Editing a minibinder against an HU domain-containing protein

The target was an HU domain-containing protein from a marine sediment metagenome, possibly a single domain of it.

Target sequence: MAGIGEIARDAGLSPVTCPHCGRRIRTGVRIFEGFFRAILERVRAGDEVKVNGFGMFYRTVNLGRVLSSGMTRRVGSRVHDAGGRKFKATARIRFKQARSAKDFINRKGVRP

Starting binder sequence: MSRRERIKELFWRLYDRAEARLGRELLDDPNVLGDLDFEAEELVARNESDDDAVDEAAEQVVEMYRS

In silico complex, binder last:
Amino acid sequence: MAGIGEIARDAGLSPVTCPHCGRRIRTGVRIFEGFFRAILERVRAGDEVKVNGFGMFYRTVNLGRVLSSGMTRRVGSRVHDAGGRKFKATARIRFKQARSAKDFINRKGVRP
Amino acid sequence: MSRRERIKELFWRLYDRAEARLGRELLDDPNVLGDLDFEAEELVARNESDDDAVDEAAEQVVEMYRS
């Protein structure tokens, strides 16, 4: 599993050491953290964020409601009944990949 | 099969996957049930009902509630 620091290094944004004080400066990580935070704030506000060649971030809103009374099933001798449950509105971030991103990931075939 | 029946069928397919992945019964968790219902409606709207689509939709819900 790759972390944000590894991704920053892959992008050519390795930490630098200040020649005066010796501190390591992880500018790439801070830039990426700021980038994703900005995306989250726009998505929270209902905006769509398109990153060319990668995809689009957006939100979906599941409005609060009561599940249908017909939402039942039988499992053997038991009855599962989800009907009548009331739930509150929620939102979640979603992603729709760009066609060029899909093409890139499939380049050179896919090993199962 | 009616739209309502298609949603119901997908809801329970999603429920079983989510229950297995979250490791607990979900019938008393209205927020998870609401998100499963939302995903079932989305699958019907996209005319998707294959196992890969259902697995992906269930994982979308599971990740929101995995502790």

All structures and effects on binding described here were computed, not measured.

The first design combined the binder edits p.Asp16Phe, p.Asp35Asn, p.Glu39Ile and p.Val61Thr, and was predicted to bind worse than the starting sequence, which remained the reference. Asp16 in helix 1 had formed a salt bridge with target Arg73. In helix 2, Asp35 had hydrogen-bonded to target Asn62, and Glu39 had paired with target Arg92 and Arg94. Val61 in helix 3 had only grazed the target. No reliable pose emerged, but removing acids that faced arginines was a plausible cost.

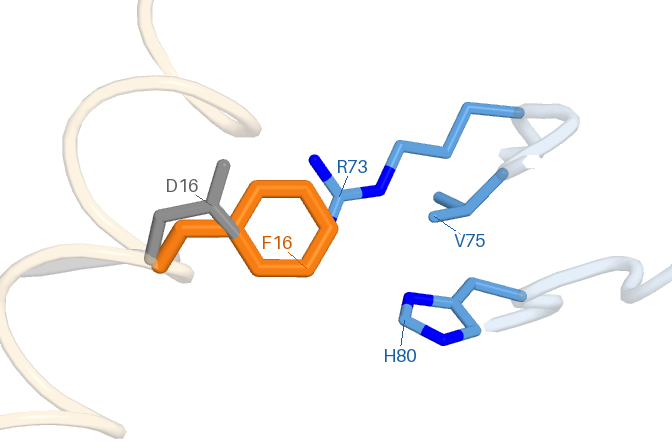
The edit p.Asp16Phe, overlaid on the earlier design's pose, with target Arg73, Val75 and His80; old side chains are gray, new ones orange and target residues blue. Each close-up shows one of several predicted models, with close polar atoms joined by dashes; the text follows the consensus of the predictions, so the two can differ.

With p.Asn31Arg, p.Leu33Trp, p.Gly34Gln and p.Arg46Leu, all in helix 2, the modelled interaction got weaker. Leu33 had rested against target Leu67, Ala82 and Arg85, and the Gly34 backbone had hydrogen-bonded to target Asn62. Asn31 had been peripheral, and Arg46 had lacked a lasting contact. Larger residues at 33 and 34 may have crowded the interface, though the design could not be placed with confidence.

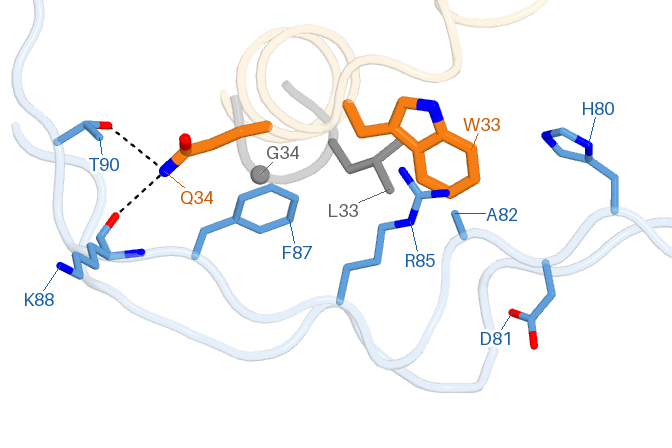
The edits p.Leu33Trp and p.Gly34Gln with target His80, Ala82, Arg85 and Phe87.

On its own, p.Leu33Ile was expected to hurt. Isoleucine is as large and hydrophobic as leucine, but it branches nearer the backbone and is less comfortable in a helix. Its contacts were uncertain, yet the result suggested that packing against target Leu67, Ala82 and Arg85 depended on leucine's shape.

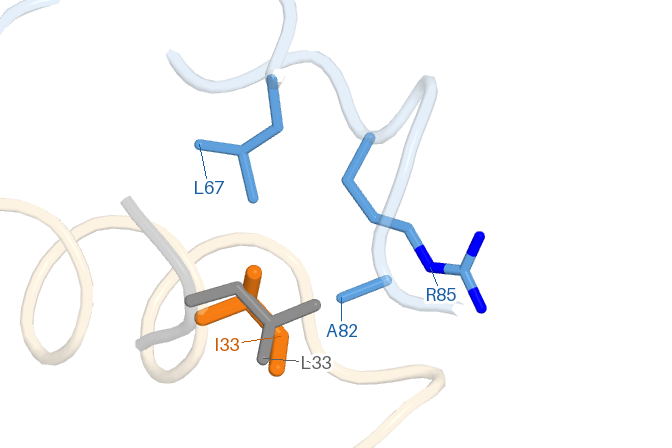
The edit p.Leu33Ile with target Leu67, Ala82 and Arg85.

A design carrying p.Leu27Ser, p.Asn31Ala, p.Phe38Leu and p.Gln60Leu was predicted to bind worse, and its position on the target was unclear. Leu27, in the loop after helix 1, had packed against target His80, while its backbone hydrogen-bonded to target Arg85. Phe38 in helix 2 had covered target Thr60 and Asn62. Shrinking both probably sacrificed packing, although the edits at the marginal Asn31 and Gln60 could also have contributed.

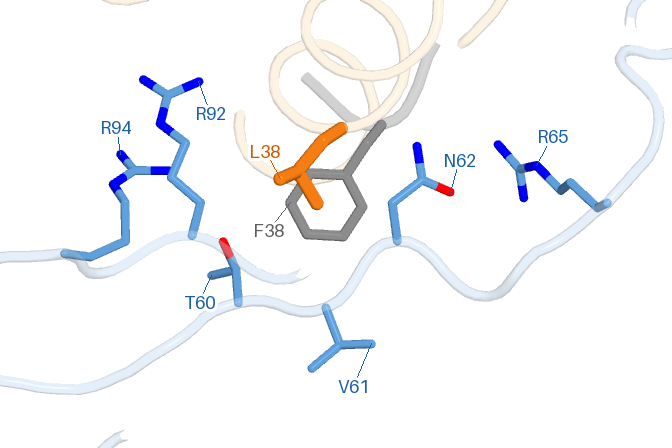
The edit p.Phe38Leu with target Thr60, Val61, Asn62 and Arg92.

Combining p.Leu27Tyr, p.Pro30Glu, p.Gly34Tyr and p.Gln60Ser weakened the modelled interaction, leaving no dependable pose. Tyrosine may have been too bulky for Leu27's place beside target His80, or for Gly34's close approach to target Asn62. Pro30 had only skimmed target Arg85, Lys86 and Phe87, but its ring may have helped shape the start of helix 2.

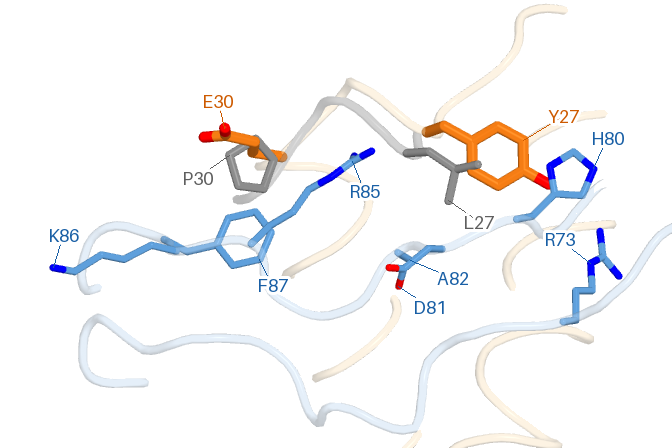
The edits p.Leu27Tyr and p.Pro30Glu with target His80, Arg85, Lys86 and Phe87.

The single edit p.Asp29Glu was predicted to improve binding, and this design became the reference. It lengthened an acidic side chain in the loop before helix 2 while keeping its charge. Neither residue made a persistent contact with the target, so the contacts did not explain the gain.

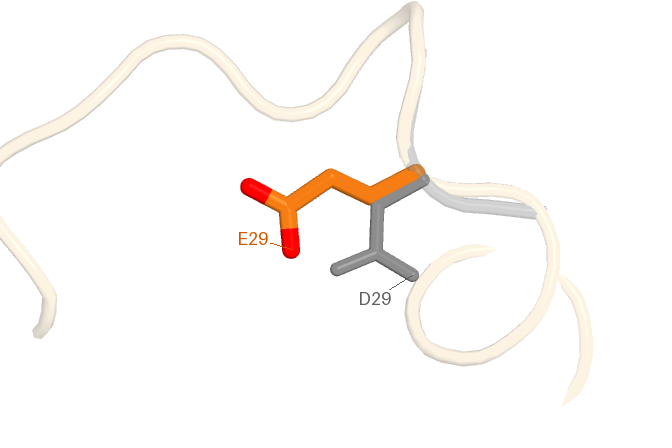
The edit p.Asp29Glu, with no target residue near enough to be drawn.

Adding p.Gln60Glu left predicted binding about the same, and the edit was set aside. In the new reference, Gln60 in helix 3 had hydrogen-bonded to target Arg94. Glutamate instead formed a salt bridge with target Arg92, while binder Glu39 lost its bridge to target Arg94. The gain and losses may have cancelled, which showed why a new contact has to be weighed alongside its neighbours.

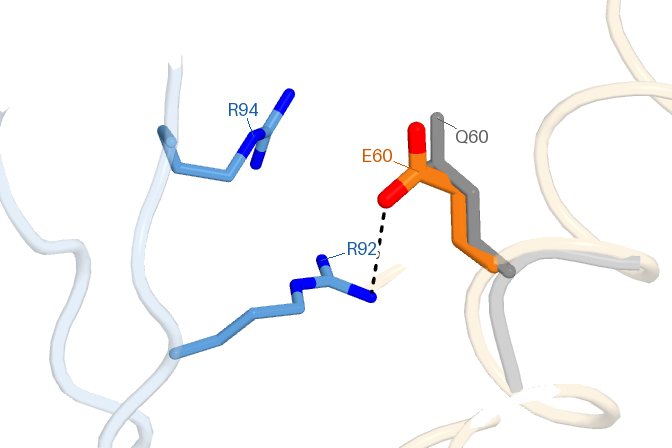
The edit p.Gln60Glu with target Arg92 and Arg94.

The edit p.Asp37Asn made little difference to the modelled interaction, so the reference stood. Without its charge, this helix 2 residue gave up a salt bridge with target Arg65 but still packed against target Leu67. Elsewhere, binder Asn31 gained a hydrogen bond to the backbone of target Lys88. The salt bridge therefore appeared dispensable, or its loss was offset.

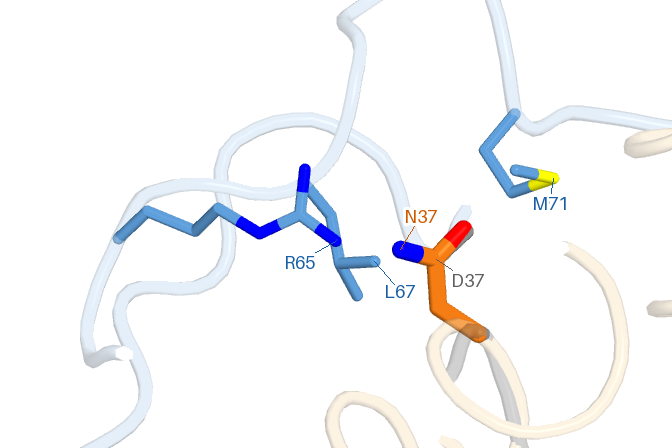
The edit p.Asp37Asn with target Arg65, Leu67 and Met71.

Together, p.Pro30Leu, p.Gly34Asn, p.Asp35Asn and p.Gln60Ser were expected to hurt greatly. They changed the first turn of helix 2, both residues that had hydrogen-bonded to target Asn62, and the glutamine that had reached target Arg94. Asparagine can still form hydrogen bonds, but it adds bulk at 34 and removes charge at 35. With no trustworthy pose, these remained only possible causes.

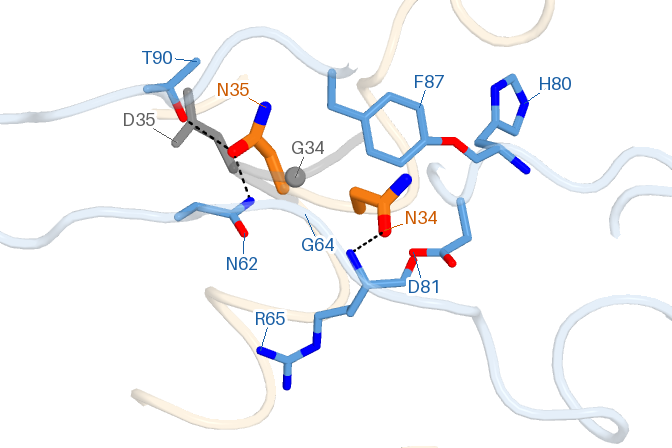
The edits p.Gly34Asn and p.Asp35Asn with target Asn62, Arg65, Phe87 and Thr90.

With p.Phe11Trp alone, the binder was predicted to bind far worse. Phe11 in helix 1 had nestled against Met71 and Ala82, both in target loops. Tryptophan kept the aromatic character but brought a second ring and a polar NH group. It could not be positioned reliably, and the likeliest reading was that this small hydrophobic patch fitted phenylalanine closely.

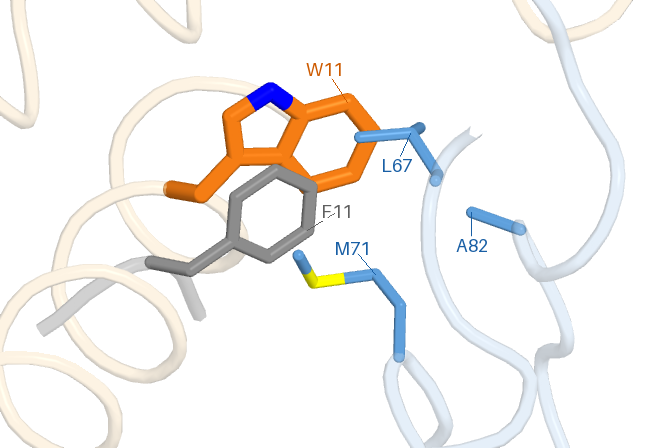
The edit p.Phe11Trp with target Leu67, Met71 and Ala82.

The modelled interaction became much weaker with p.Pro30Glu, p.Asp35Lys, p.Glu39Asp and p.Met64Lys. Met64 in helix 3 had lain against target Arg92, Glu39 had bridged target Arg92 and Arg94, and Asp35 had bonded to target Asn62. The new contacts were unresolved. Introducing lysines near this positive patch probably caused repulsion, and the shorter acid at 39 may have lacked reach.

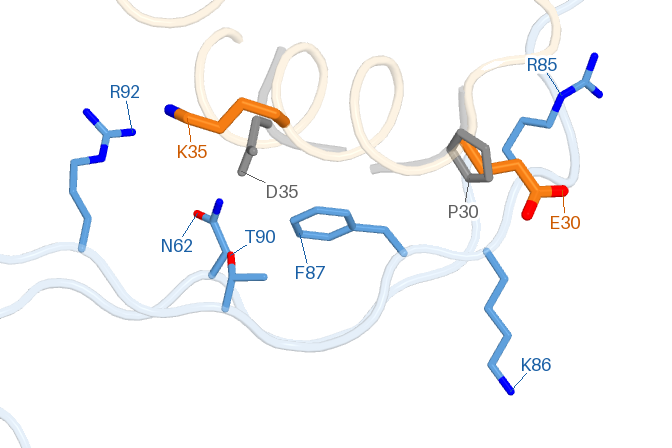
The edits p.Asp35Lys and p.Pro30Glu with target Asn62, Arg85, Lys86 and Arg92.

The set p.Lys8Ala, p.Glu25Asp, p.Pro30Met and p.Leu33Lys was predicted to bind far worse and gave no convincing complex. Lys8 in helix 1 had hydrogen-bonded to the backbone of target Gly70 and Thr72 and leaned on target Met71, roles that alanine is too short to fill. Lysine at 33 put a positive charge where leucine had packed beside target Arg85. Either could have mattered more than the edits at Glu25 and Pro30, which had scarcely met the target.

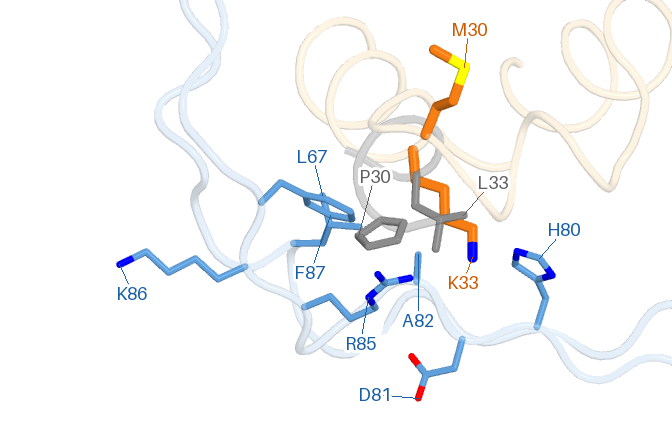
The edits p.Leu33Lys and p.Pro30Met with target Leu67, Ala82, Arg85 and Phe87.

A design with p.Phe11Tyr, p.Glu25Ala, p.Gly34Ser and p.Asp37Glu had a much weaker modelled interaction. Each edit was modest, but three enlarged residues that had touched the target: Phe11 at target Met71 and Ala82, Gly34 at target Asn62, and Asp37 at target Arg65 and Leu67. The pose was uncertain and no edit could be singled out, though a poor fit for tyrosine would have agreed with the tryptophan result.

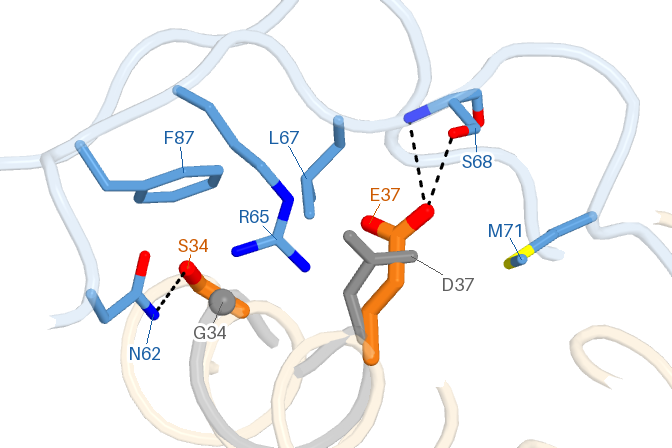
The edits p.Asp37Glu and p.Gly34Ser with target Asn62, Arg65, Leu67 and Met71.

The edit p.Val32Ala was expected neither to help nor to hurt appreciably, and it was not kept. This helix 2 position had no regular contact with the target before or after. Binder Trp12 lost its hydrogen bond to the backbone of target Thr72, apparently at little cost.

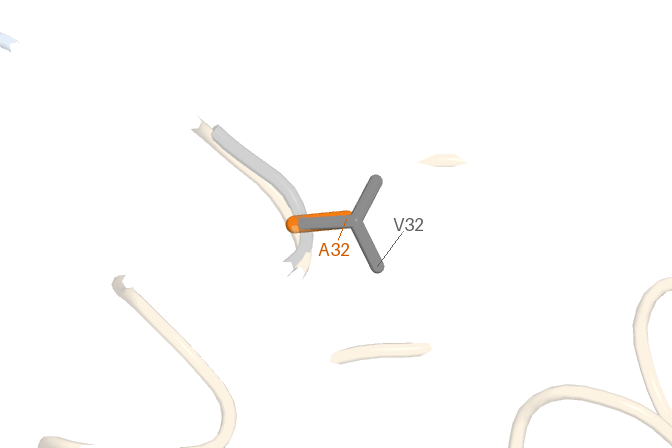
The edit p.Val32Ala, with no target residue within drawing range.

With p.Tyr15Phe, p.Asp37Asn, p.Glu39Ser and p.Gln60Glu, the design was predicted to bind far better and became the reference. Glu60 now formed salt bridges with target Arg92 and Arg94, previously the partners of Glu39, while Ser39 hydrogen-bonded to target Arg92. Asn37 again gave up target Arg65 and stayed against target Leu67. Phe15 in helix 1 brushed target His80 as well as target Arg73, which tyrosine had already grazed. Binder Asn31 gained packing and a hydrogen bond with target Lys88, Asp35 packed against target Thr90, and Leu33 lost touch with target Ala82.

The edits at 37 and 60 had each been neutral alone, and those at 15 and 39 were never isolated, so none could take the credit. One possibility was that a small, uncharged residue at 39 let Glu60 engage the arginines without a competing acid.

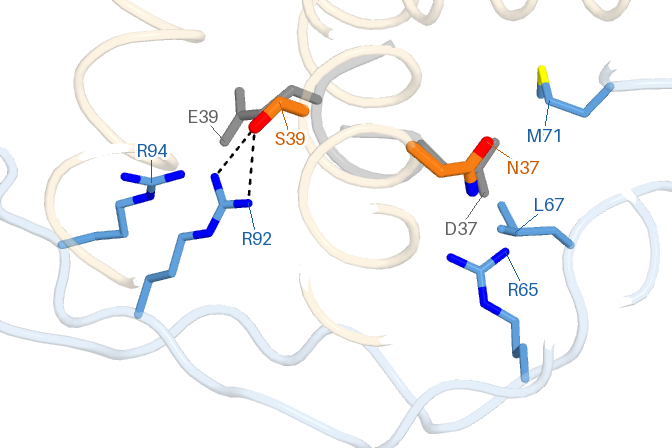
The edits p.Asp37Asn and p.Glu39Ser with target Arg65, Leu67, Arg92 and Arg94.

Applied to that reference, p.Phe11Arg, p.Asp16Val, p.Asp35Leu and p.Phe38Ser were expected to hurt severely. Phe11 had packed against target Met71 and Ala82, and Asp16 had paired with target Arg73. Asp35 had bonded to target Asn62, Thr90 and Arg92, while Phe38 had covered target Thr60, Val61, Asn62 and Arg92. No credible pose was found, probably because aromatic packing and charge pairing were stripped from both helices at once.

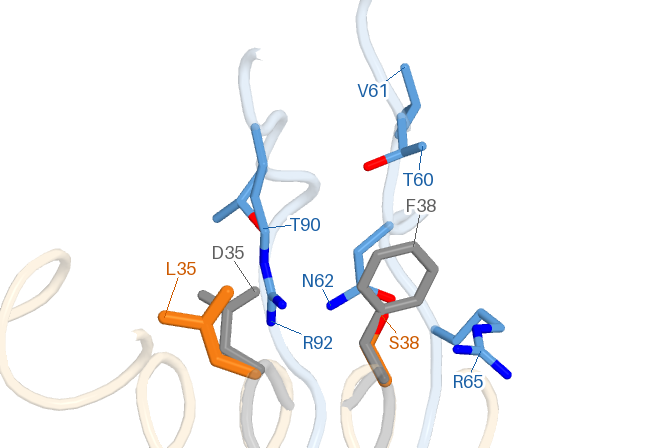
The edits p.Phe38Ser and p.Asp35Leu, overlaid on the earlier design's pose, with target Thr60, Asn62, Thr90 and Arg92.

The best design overall carried p.Tyr15Phe, p.Asp29Glu, p.Asp37Asn, p.Glu39Ser and p.Gln60Glu. It was predicted to bind far better than the start, with a confidently modelled interface.

Final binder sequence: MSRRERIKELFWRLFDRAEARLGRELLDEPNVLGDLNFSAEELVARNESDDDAVDEAAEEVVEMYRS

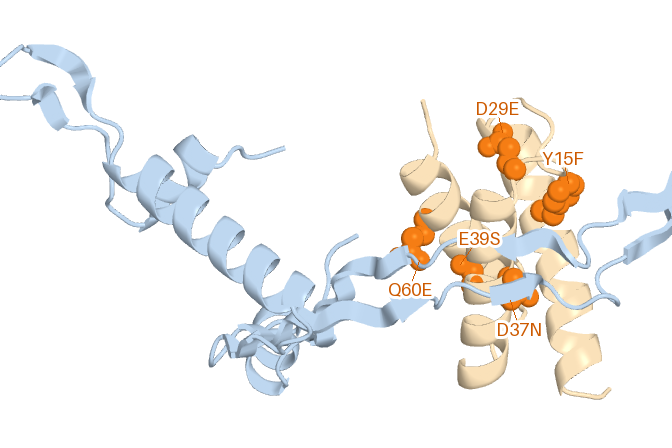
The final complex, with the target pale blue, the binder pale orange and the side chains that differ from the start as orange spheres.

The predictions favored closely fitting hydrophobic side chains against this target's strands and adjoining loops. The clearest cases were binder Phe11, on target Met71 and Ala82, and Leu33, on target Leu67 and Arg85, where even conservative single edits were expected to hurt. Binder Trp12 lay across target Met71, Thr72, Arg73, His80 and Ala82, Leu27 met target His80, and Phe38 covered target Thr60 to Asn62. Binder Lys8 and Asn31 supplied hydrogen bonds to the target backbone.

They also favored well-placed acids facing the target's arginines: binder Asp16 at target Arg73, Glu41 at target Arg65, Asp35 at target Arg92, and Glu42 and Glu60 at target Arg92 and Arg94. Not every acid was needed, since the best design had neutral, polar residues at 37 and 39. Glutamate was preferred to aspartate at 29 for no visible reason. The changes to avoid were a larger ring at 11 and a different shape at 33. On the less certain evidence of combined edits, the predictions also disfavored replacing Pro30, adding any side chain at Gly34, removing the acids at 16 and 35, shrinking Phe38, or placing positive charges near target Arg92.